Nanobody design against a DUF333 domain-containing protein

A leucine on a strand of the target, a DUF333 domain-containing protein, was the landmark of this site: aromatic side chains from both CDR1 and CDR3 of the starting nanobody rested against it. The rest of the site lay mostly on strands and mixed hydrophobic, polar and charged residues. Binding was never measured, and every structure and outcome described here is a computed prediction.

Target sequence: MKKLIVPMLVIVAAATSAFSTNASAKRSSALVPGFIPHNAQGTDCELKNSCSNVNNGIVCRVGQVSTGAQLKIMNDNDECVLTGYKP

Starting nanobody (VHH, 119 residues): EVQLVESGGGLVQPGGSLTLSCAASGFTGSIDWMAWYRQAPGKKRELVAGITSDGDADYMDSVKGRFTISRDNAKNSVYLQMNSLRAEDTAVYYCAAYQYLGGKNLKYWGQGTLVTVSS

Computed backbone of the complex, before any changes:
């Protein structure tokens, strides 16, 4: 008998997207630069290494080691005040 | 004068390989972080890979295992080896360099090199 497996997967994905108006069906990591903030306003930022902007339970740190300083990522105003995560 | 000059872009078939190069000149002192960004038509510029002066590299998820960033600190150059290229890798690729100096994060961009992955 002929088997038509591939078309069924496409239909399921489309139906799921139709009811998720502003919500992402699944978050994906975005690689972003990570900074040490040198003031509370986040306007003096020292880039150290990359971070992820998706919360995976592990905060971004210099060298990605537990003794490294925590890194922050930029908001939409180029202020390094947001929590970054391990990429 | 500070300059970043990319090279190595071109037309390649799916599954093919390219090596991008970026030569940085005119910098005073060390470059703290170098990176490759890309921008496809109609999309936002995205960070593809970044590398510290100590050689620690990070990659966006969709290129892990296919792309390798490297740098030569003596030449102030950064490279991107791109293997197993796919149509979705088609973009203008930009070299970036970051330097922290005098309480400022100084960032510099190249003019970009076009990579087209097409049959």
């Amino acid at each position: 008998m002929k088997k038509l497996i591939v078309p069924m997967l496409v239909i399921v994905a489309a139906a799921t997207s139709a009811f998720s108006t502003n919500a992402s069906a699944k978050r994906s990591s975005a690689l972003v630069p990570g900074f040490i903030p040198h003031n509370a306003q986040g306007t003096d930022c020292e880039l150290k290494n990359s971070c992820s902007n998706v919360n995976n339970g592990i905060v971004c740190r210099v060298g990605q080691v537990s003794t490294g300083a925590q890194l922050k990522i930029m908001n939409d105003n180029d202020e390094c005040v947001l929590t970054g995560y391990k990429p | 004068e500070v300059q970043l000059v990319e090279s190595g872009g071109g037309l390649v078939q799916p599954g093919g390989s390219l090596t991008l190069s970026c030569a940085a000149s005119g910098f005073t002192g060390s470059i703290d972080w170098m990176a490759w960004y890309r921008q496809a038509p109609g999309k936002k510029r995205e960070l593809v890979a970044g590398i510290t002066s100590d050689g620690d590299a990070d990659y966006m998820d969709s290129v892990k295992g296919r792309f390798t960033i490297s740098r030569d600190n003596a030449k102030n150059s950064v490279y991107l080896q791109m293997n197993s290229l796919r149509a979705e890798d088609t973009a203008v690729y930009y070299c970036a360099a970051y330097q922290y100096l005098g309480g400022k994060n100084l960032k510099y961009w190249g003019q970009g090199t076009l990579v087209t992955v097409s049959s």

That leucine was target Leu47, and its partners were binder Trp33 and Tyr98. Binder Tyr100 hydrogen bonded to target Asp44 and lay against His38, Cys45 and Glu46. In CDR2, Thr52 met target Asn49, and Asp58 met target Ser50 and Pro87. The binder's own Leu47, a framework residue, covered target Leu31, Val32 and Pro33. Each round made one mutation in the working design, meaning the best design up to that point.

Round 1 made W33I in CDR1, and predicted recognition of the target was far poorer. Trp33 had rested on target Leu47, whereas the isoleucine variant could not be placed reliably. A small branched side chain probably could not replace the broad face of the indole ring.

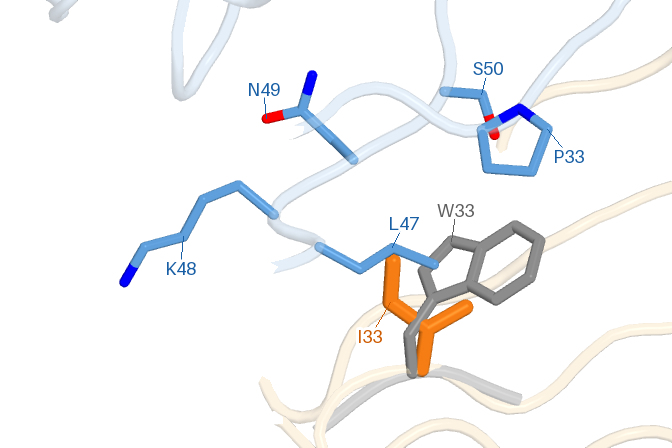
W33I beside target Leu47, Asn49 and Ser50, with the old side chain in gray, the new one in orange and target residues in blue. Throughout, dashed lines are the polar contacts of just the one model drawn; the text goes by what most predictions agree on, which may be fewer bonds.

In round 2, with the working design as the baseline, N105Q in CDR3 raised predicted affinity. Asn105 had only grazed target Phe35, Cys45 and Leu47, while Gln105 hydrogen bonded to the backbone of target Leu47. The extra methylene likely brought the amide within reach of the strand. N105Q was carried forward.

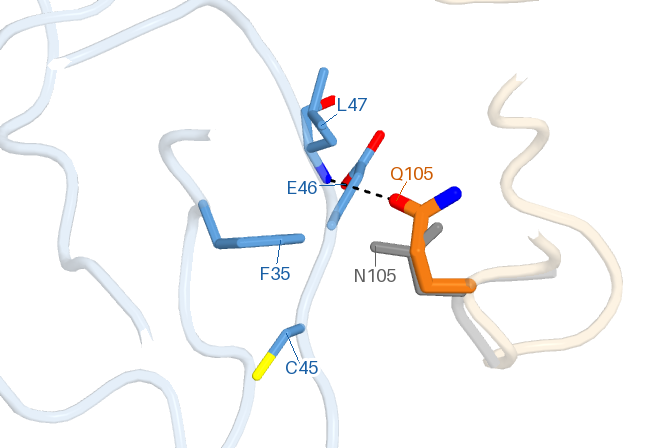
N105Q with target Phe35, Cys45, Glu46 and Leu47.

Round 3 tried Y100K in CDR3; binding dropped sharply, per the model. Lysine replaced the hydrogen bond to target Asp44 with a salt bridge and stayed against Glu46, but the binder shifted. Binder Tyr98 left target Phe35 and bonded to the backbone of Cys45 and Leu47, while binder Gln105 moved its backbone bond from target Leu47 to Cys45. The new polar contacts apparently did not make up for the tyrosine and the original fit.

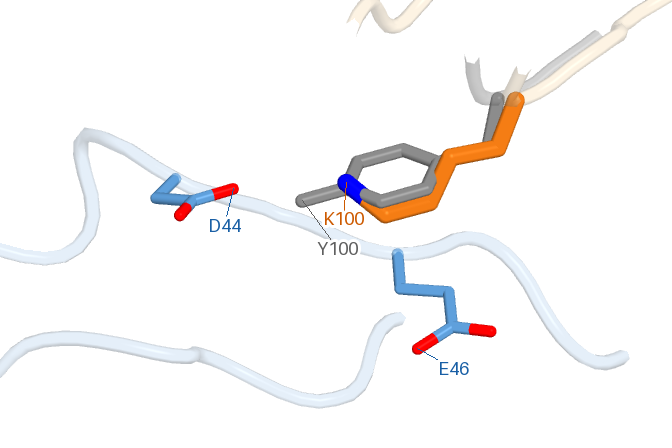
Y100K with target Asp44 and Glu46.

In the Y100L variant of round 4, computed recognition was much poorer. Tyrosine had engaged target Asp44 and Glu46, but leucine gave no dependable binding position. It has neither a ring nor a hydrogen bond donor, and either loss may have mattered.

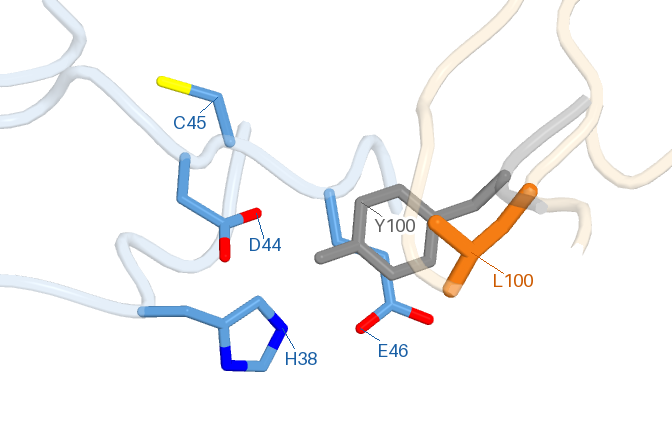
Y100L near target His38, Asp44, Cys45 and Glu46.

Against the working design, G103Y in round 5 greatly lowered predicted affinity. This CDR3 glycine had only brushed target Asp44, and tyrosine did no more. The binder moved, and its Asp58 lost touch with target Pro87, suggesting that bulk in this loop disturbed the wider interface.

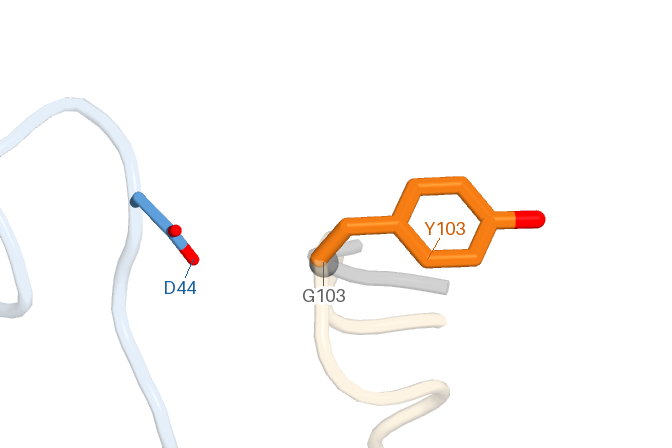
G103Y next to target Asp44.

Round 6 tried D58W in CDR2; modelled binding fell steeply. Asp58 had fitted against target Ser50 and Pro87, and with tryptophan the model found no convincing complex. The indole may have been too large for that space.

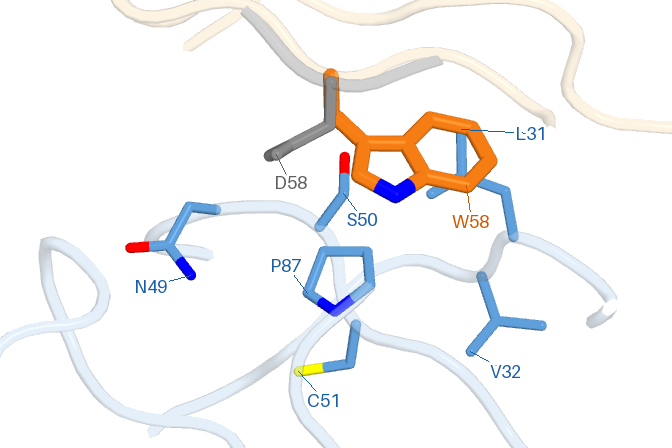
D58W among target Leu31, Asn49, Ser50 and Pro87.

With Y100F in round 7, predicted recognition was far poorer. The tyrosine had contacted target Asp44 and Glu46, whereas the variant's placement was uncertain. Phenylalanine lacks only the hydroxyl, which points to the hydrogen bond with Asp44 as an important part of the tyrosine's contribution.

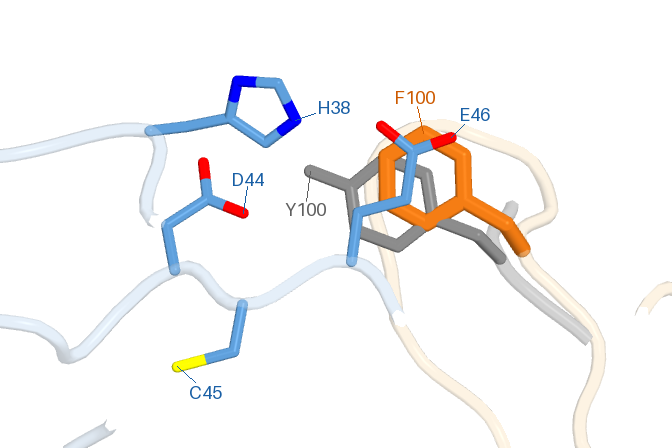
Y100F with target His38, Asp44, Cys45 and Glu46.

In round 8, Y98R in CDR3 took expected affinity far below that of the working design. Tyr98 had lain against target Phe35 and Leu47, and no reliable arrangement emerged with arginine. A flexible, charged side chain was probably a poor match for this hydrophobic patch.

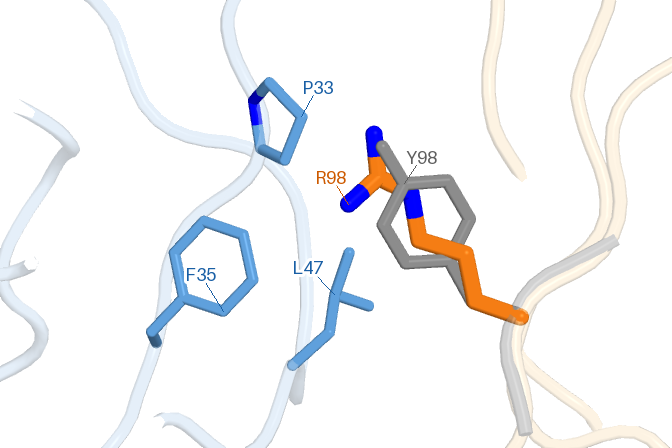
Y98R beside target Pro33, Phe35 and Leu47.

Round 9 tried G50S in CDR2; binding rose, per the model. Gly50 had made only glancing contact with target Ser50. The new serine hydrogen bonded to that residue, and binder Trp33 gained a hydrogen bond to it as well. A small hydroxyl-bearing side chain seems to have supplied a polar partner without crowding the tryptophan. G50S joined N105Q in the working design.

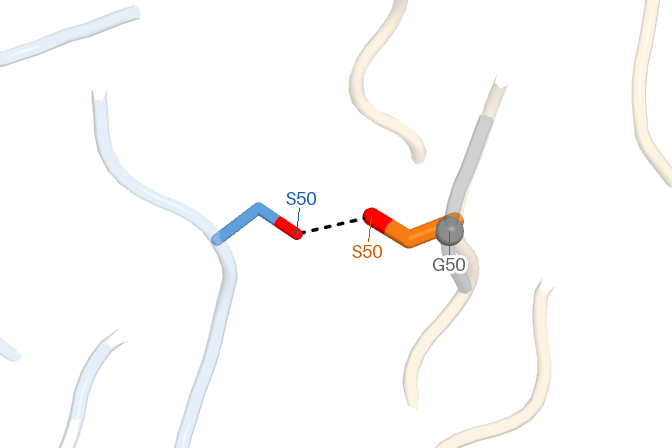
The binder's G50S mutation with target Ser50.

Round 10 repeated Y100F on this updated design, and predicted recognition was again much poorer. Tyrosine's bond to target Asp44 and its packing against Cys45 and Glu46 gave way to an uncertain complex. The gain in CDR2 evidently did not make the hydroxyl dispensable.

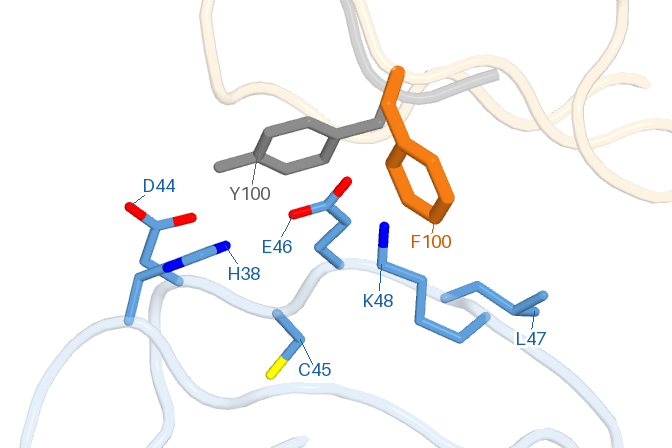
Y100F alongside target His38 and the stretch from Asp44 to Lys48.

Relative to the working design, G103D in round 11 sharply lowered computed affinity. Glycine had lightly touched target Asp44, and the aspartate variant had no trustworthy placement. Repulsion between the acids may have added to a more general cost of replacing this glycine.

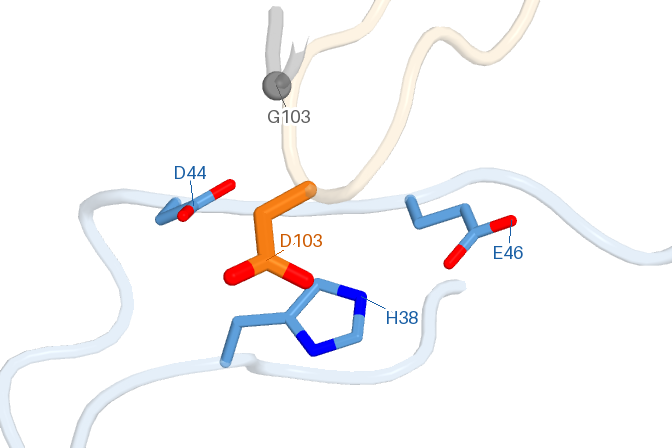
G103D near target His38, Asp44 and Glu46.

Round 12 tried G103I; modelled binding dropped a long way. Isoleucine lost even the faint contact with target Asp44 and found no lasting partner. In the shifted complex, binder Leu47 met target Pro33, and binder Tyr98 bonded to the backbone of target Leu47 but left Phe35. Binder Trp33 and Gln105 lost their hydrogen bonds to target Ser50 and Leu47, respectively. A branched residue may have restricted a loop shape that glycine allowed.

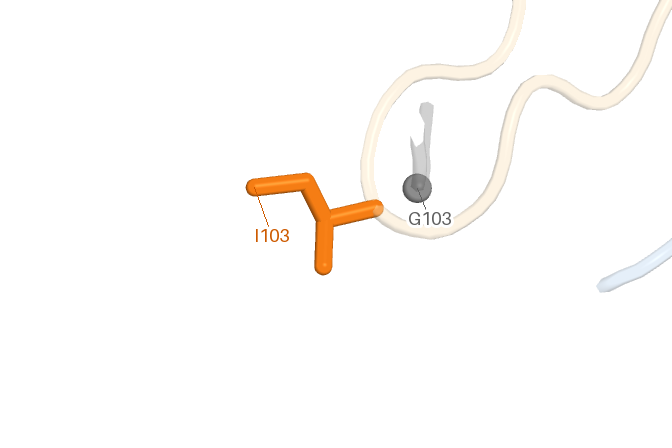
G103I, with no target residue close enough to be drawn.

In the Y98G variant of round 13, predicted recognition was far weaker. Removing the side chain took away the ring that had covered target Phe35 and Leu47, and the model could not settle on a complex. Together with the arginine result, this suggested that the patch needed a broad, largely nonpolar partner.

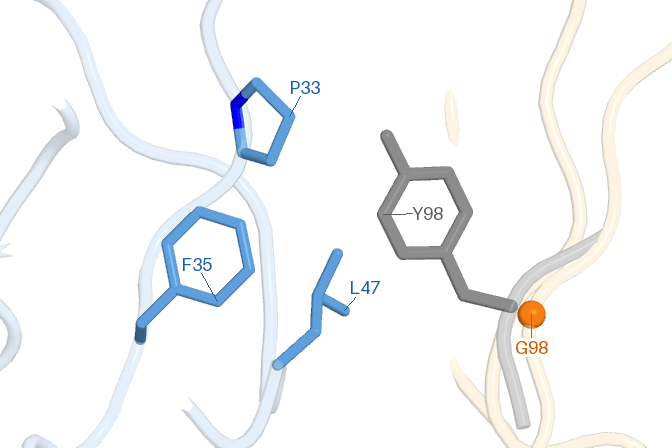
Y98G with target Pro33, Phe35 and Leu47.

Compared with the working design, D58L in round 14 greatly reduced expected affinity. Asp58 had been nestled against target Leu31, Ser50 and Pro87, while leucine held no consistent contact and the binder changed position. Leucine is much nearer to aspartate in size than tryptophan is, so polarity or shape probably mattered here too.

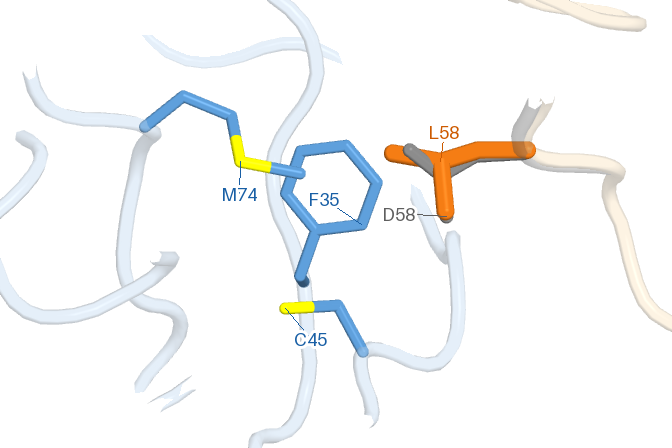
D58L with target Phe35, Cys45 and Met74.

Round 15 tried Y100M; binding fell heavily, according to the model. The tyrosine's contacts with target Asp44, Cys45 and Glu46 had no clear counterpart, since the variant could not be positioned with confidence. Methionine can adapt to a surface but offers a carboxylate no hydrogen bond donor, a likely shortcoming shared with leucine and phenylalanine.

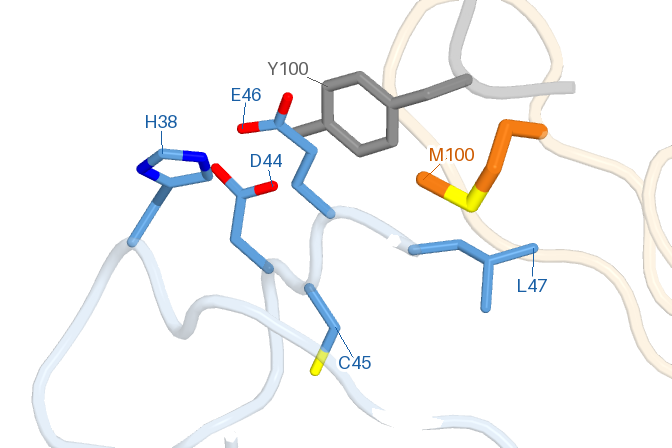
Y100M beside target His38, Asp44, Cys45 and Glu46.

With D58T in round 16, computed recognition was much poorer. Threonine kept the contacts with target Leu31, Ser50 and Pro87 and added a hydrogen bond to Asn49, so the local contacts did not explain the result. The cost may have lain elsewhere: the binder shifted, its Tyr98 left target Phe35, and its Gln105 lost the backbone bond to target Leu47.

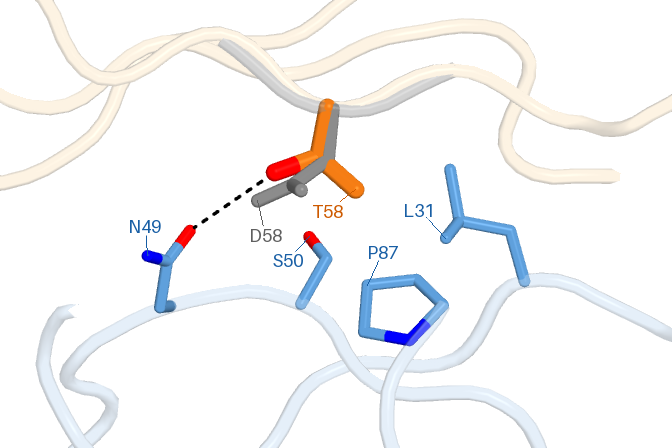
D58T among target Leu31, Asn49, Ser50 and Pro87.

In round 17, W33P put predicted affinity far below the working design's. Trp33 had both covered target Leu47 and bonded to target Ser50, and proline yielded no credible complex. Like isoleucine, it lacks the indole's surface and NH donor, and it may also have distorted the backbone.

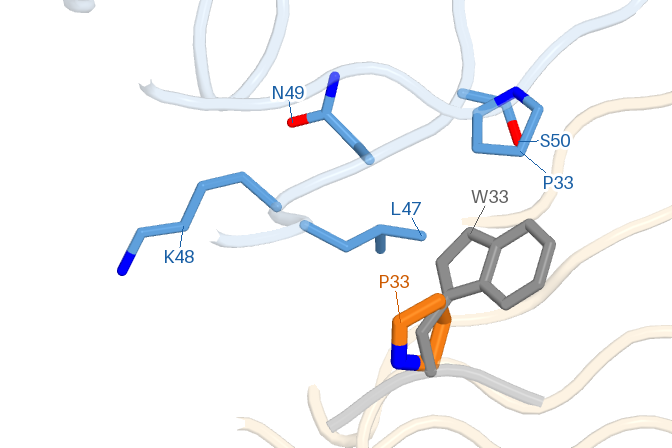
W33P near target Leu47, Asn49 and Ser50.

Round 18 tried G103N; modelled binding dropped, though less severely than with the other replacements here. Asparagine skimmed target Asp44 as glycine had, but the binder moved. Its Tyr98 left target Phe35 and bonded to the backbone of Cys45 and Leu47, its Gln105 traded the bond to target Leu47 for packing against Cys45, and its Asp58 lost target Leu31. Asparagine tolerates some glycine-like backbone angles, which might explain the smaller penalty.

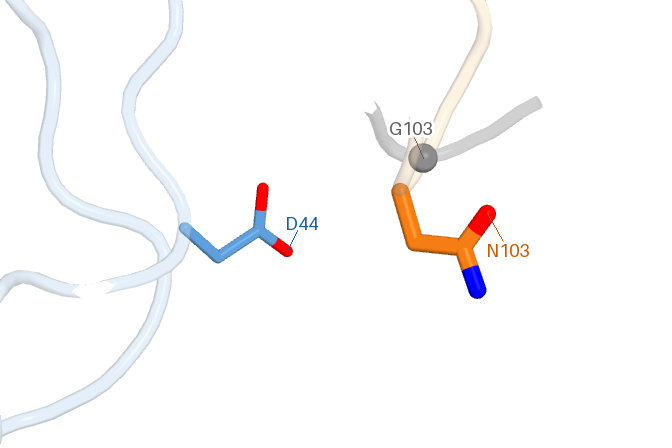
G103N next to target Asp44.

The best design overall carried G50S and N105Q. It was predicted to bind far better than the starting nanobody, and its interface was modelled with confidence.

Final nanobody: EVQLVESGGGLVQPGGSLTLSCAASGFTGSIDWMAWYRQAPGKKRELVASITSDGDADYMDSVKGRFTISRDNAKNSVYLQMNSLRAEDTAVYYCAAYQYLGGKQLKYWGQGTLVTVSS

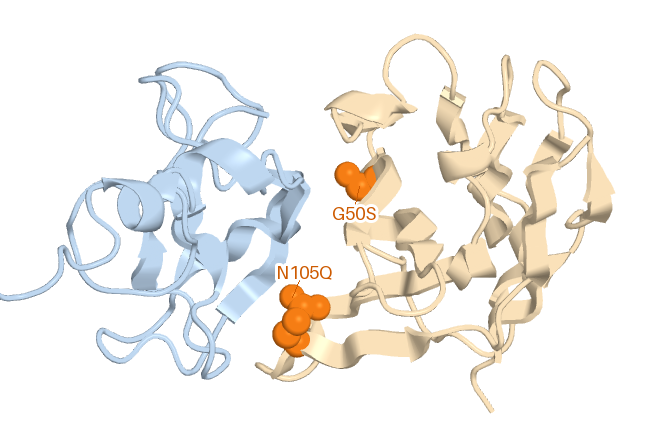
The final complex, with the target in pale blue, the binder in pale orange and the side chains changed by G50S and N105Q as orange spheres.

For this target, the predictions favored an interface carried by the binder's aromatic residues: Trp33 against target Leu47 and Ser50, Tyr98 against target Phe35 and Leu47, and Tyr100 lying along target Cys45 and Glu46 with its hydroxyl available to Asp44. Around them, they favored modest polar extensions that turned marginal contacts into hydrogen bonds, namely serine at binder position 50 for target Ser50 and glutamine at 105 for the backbone of target Leu47. Binder Leu47 and Thr52 also contributed packing but were never varied.

The predictions also favored keeping aspartate at binder position 58, against target Leu31, Ser50 and Pro87, and glycine at 103, despite how little it touched. They argued against removing the aromatic rings, dropping the Tyr100 hydroxyl or adding a side chain at 103. A new salt bridge or hydrogen bond was not enough on its own: every variant that shifted binder Tyr98 off target Phe35 and broke the bond from binder Gln105 to target Leu47 was predicted to bind more weakly.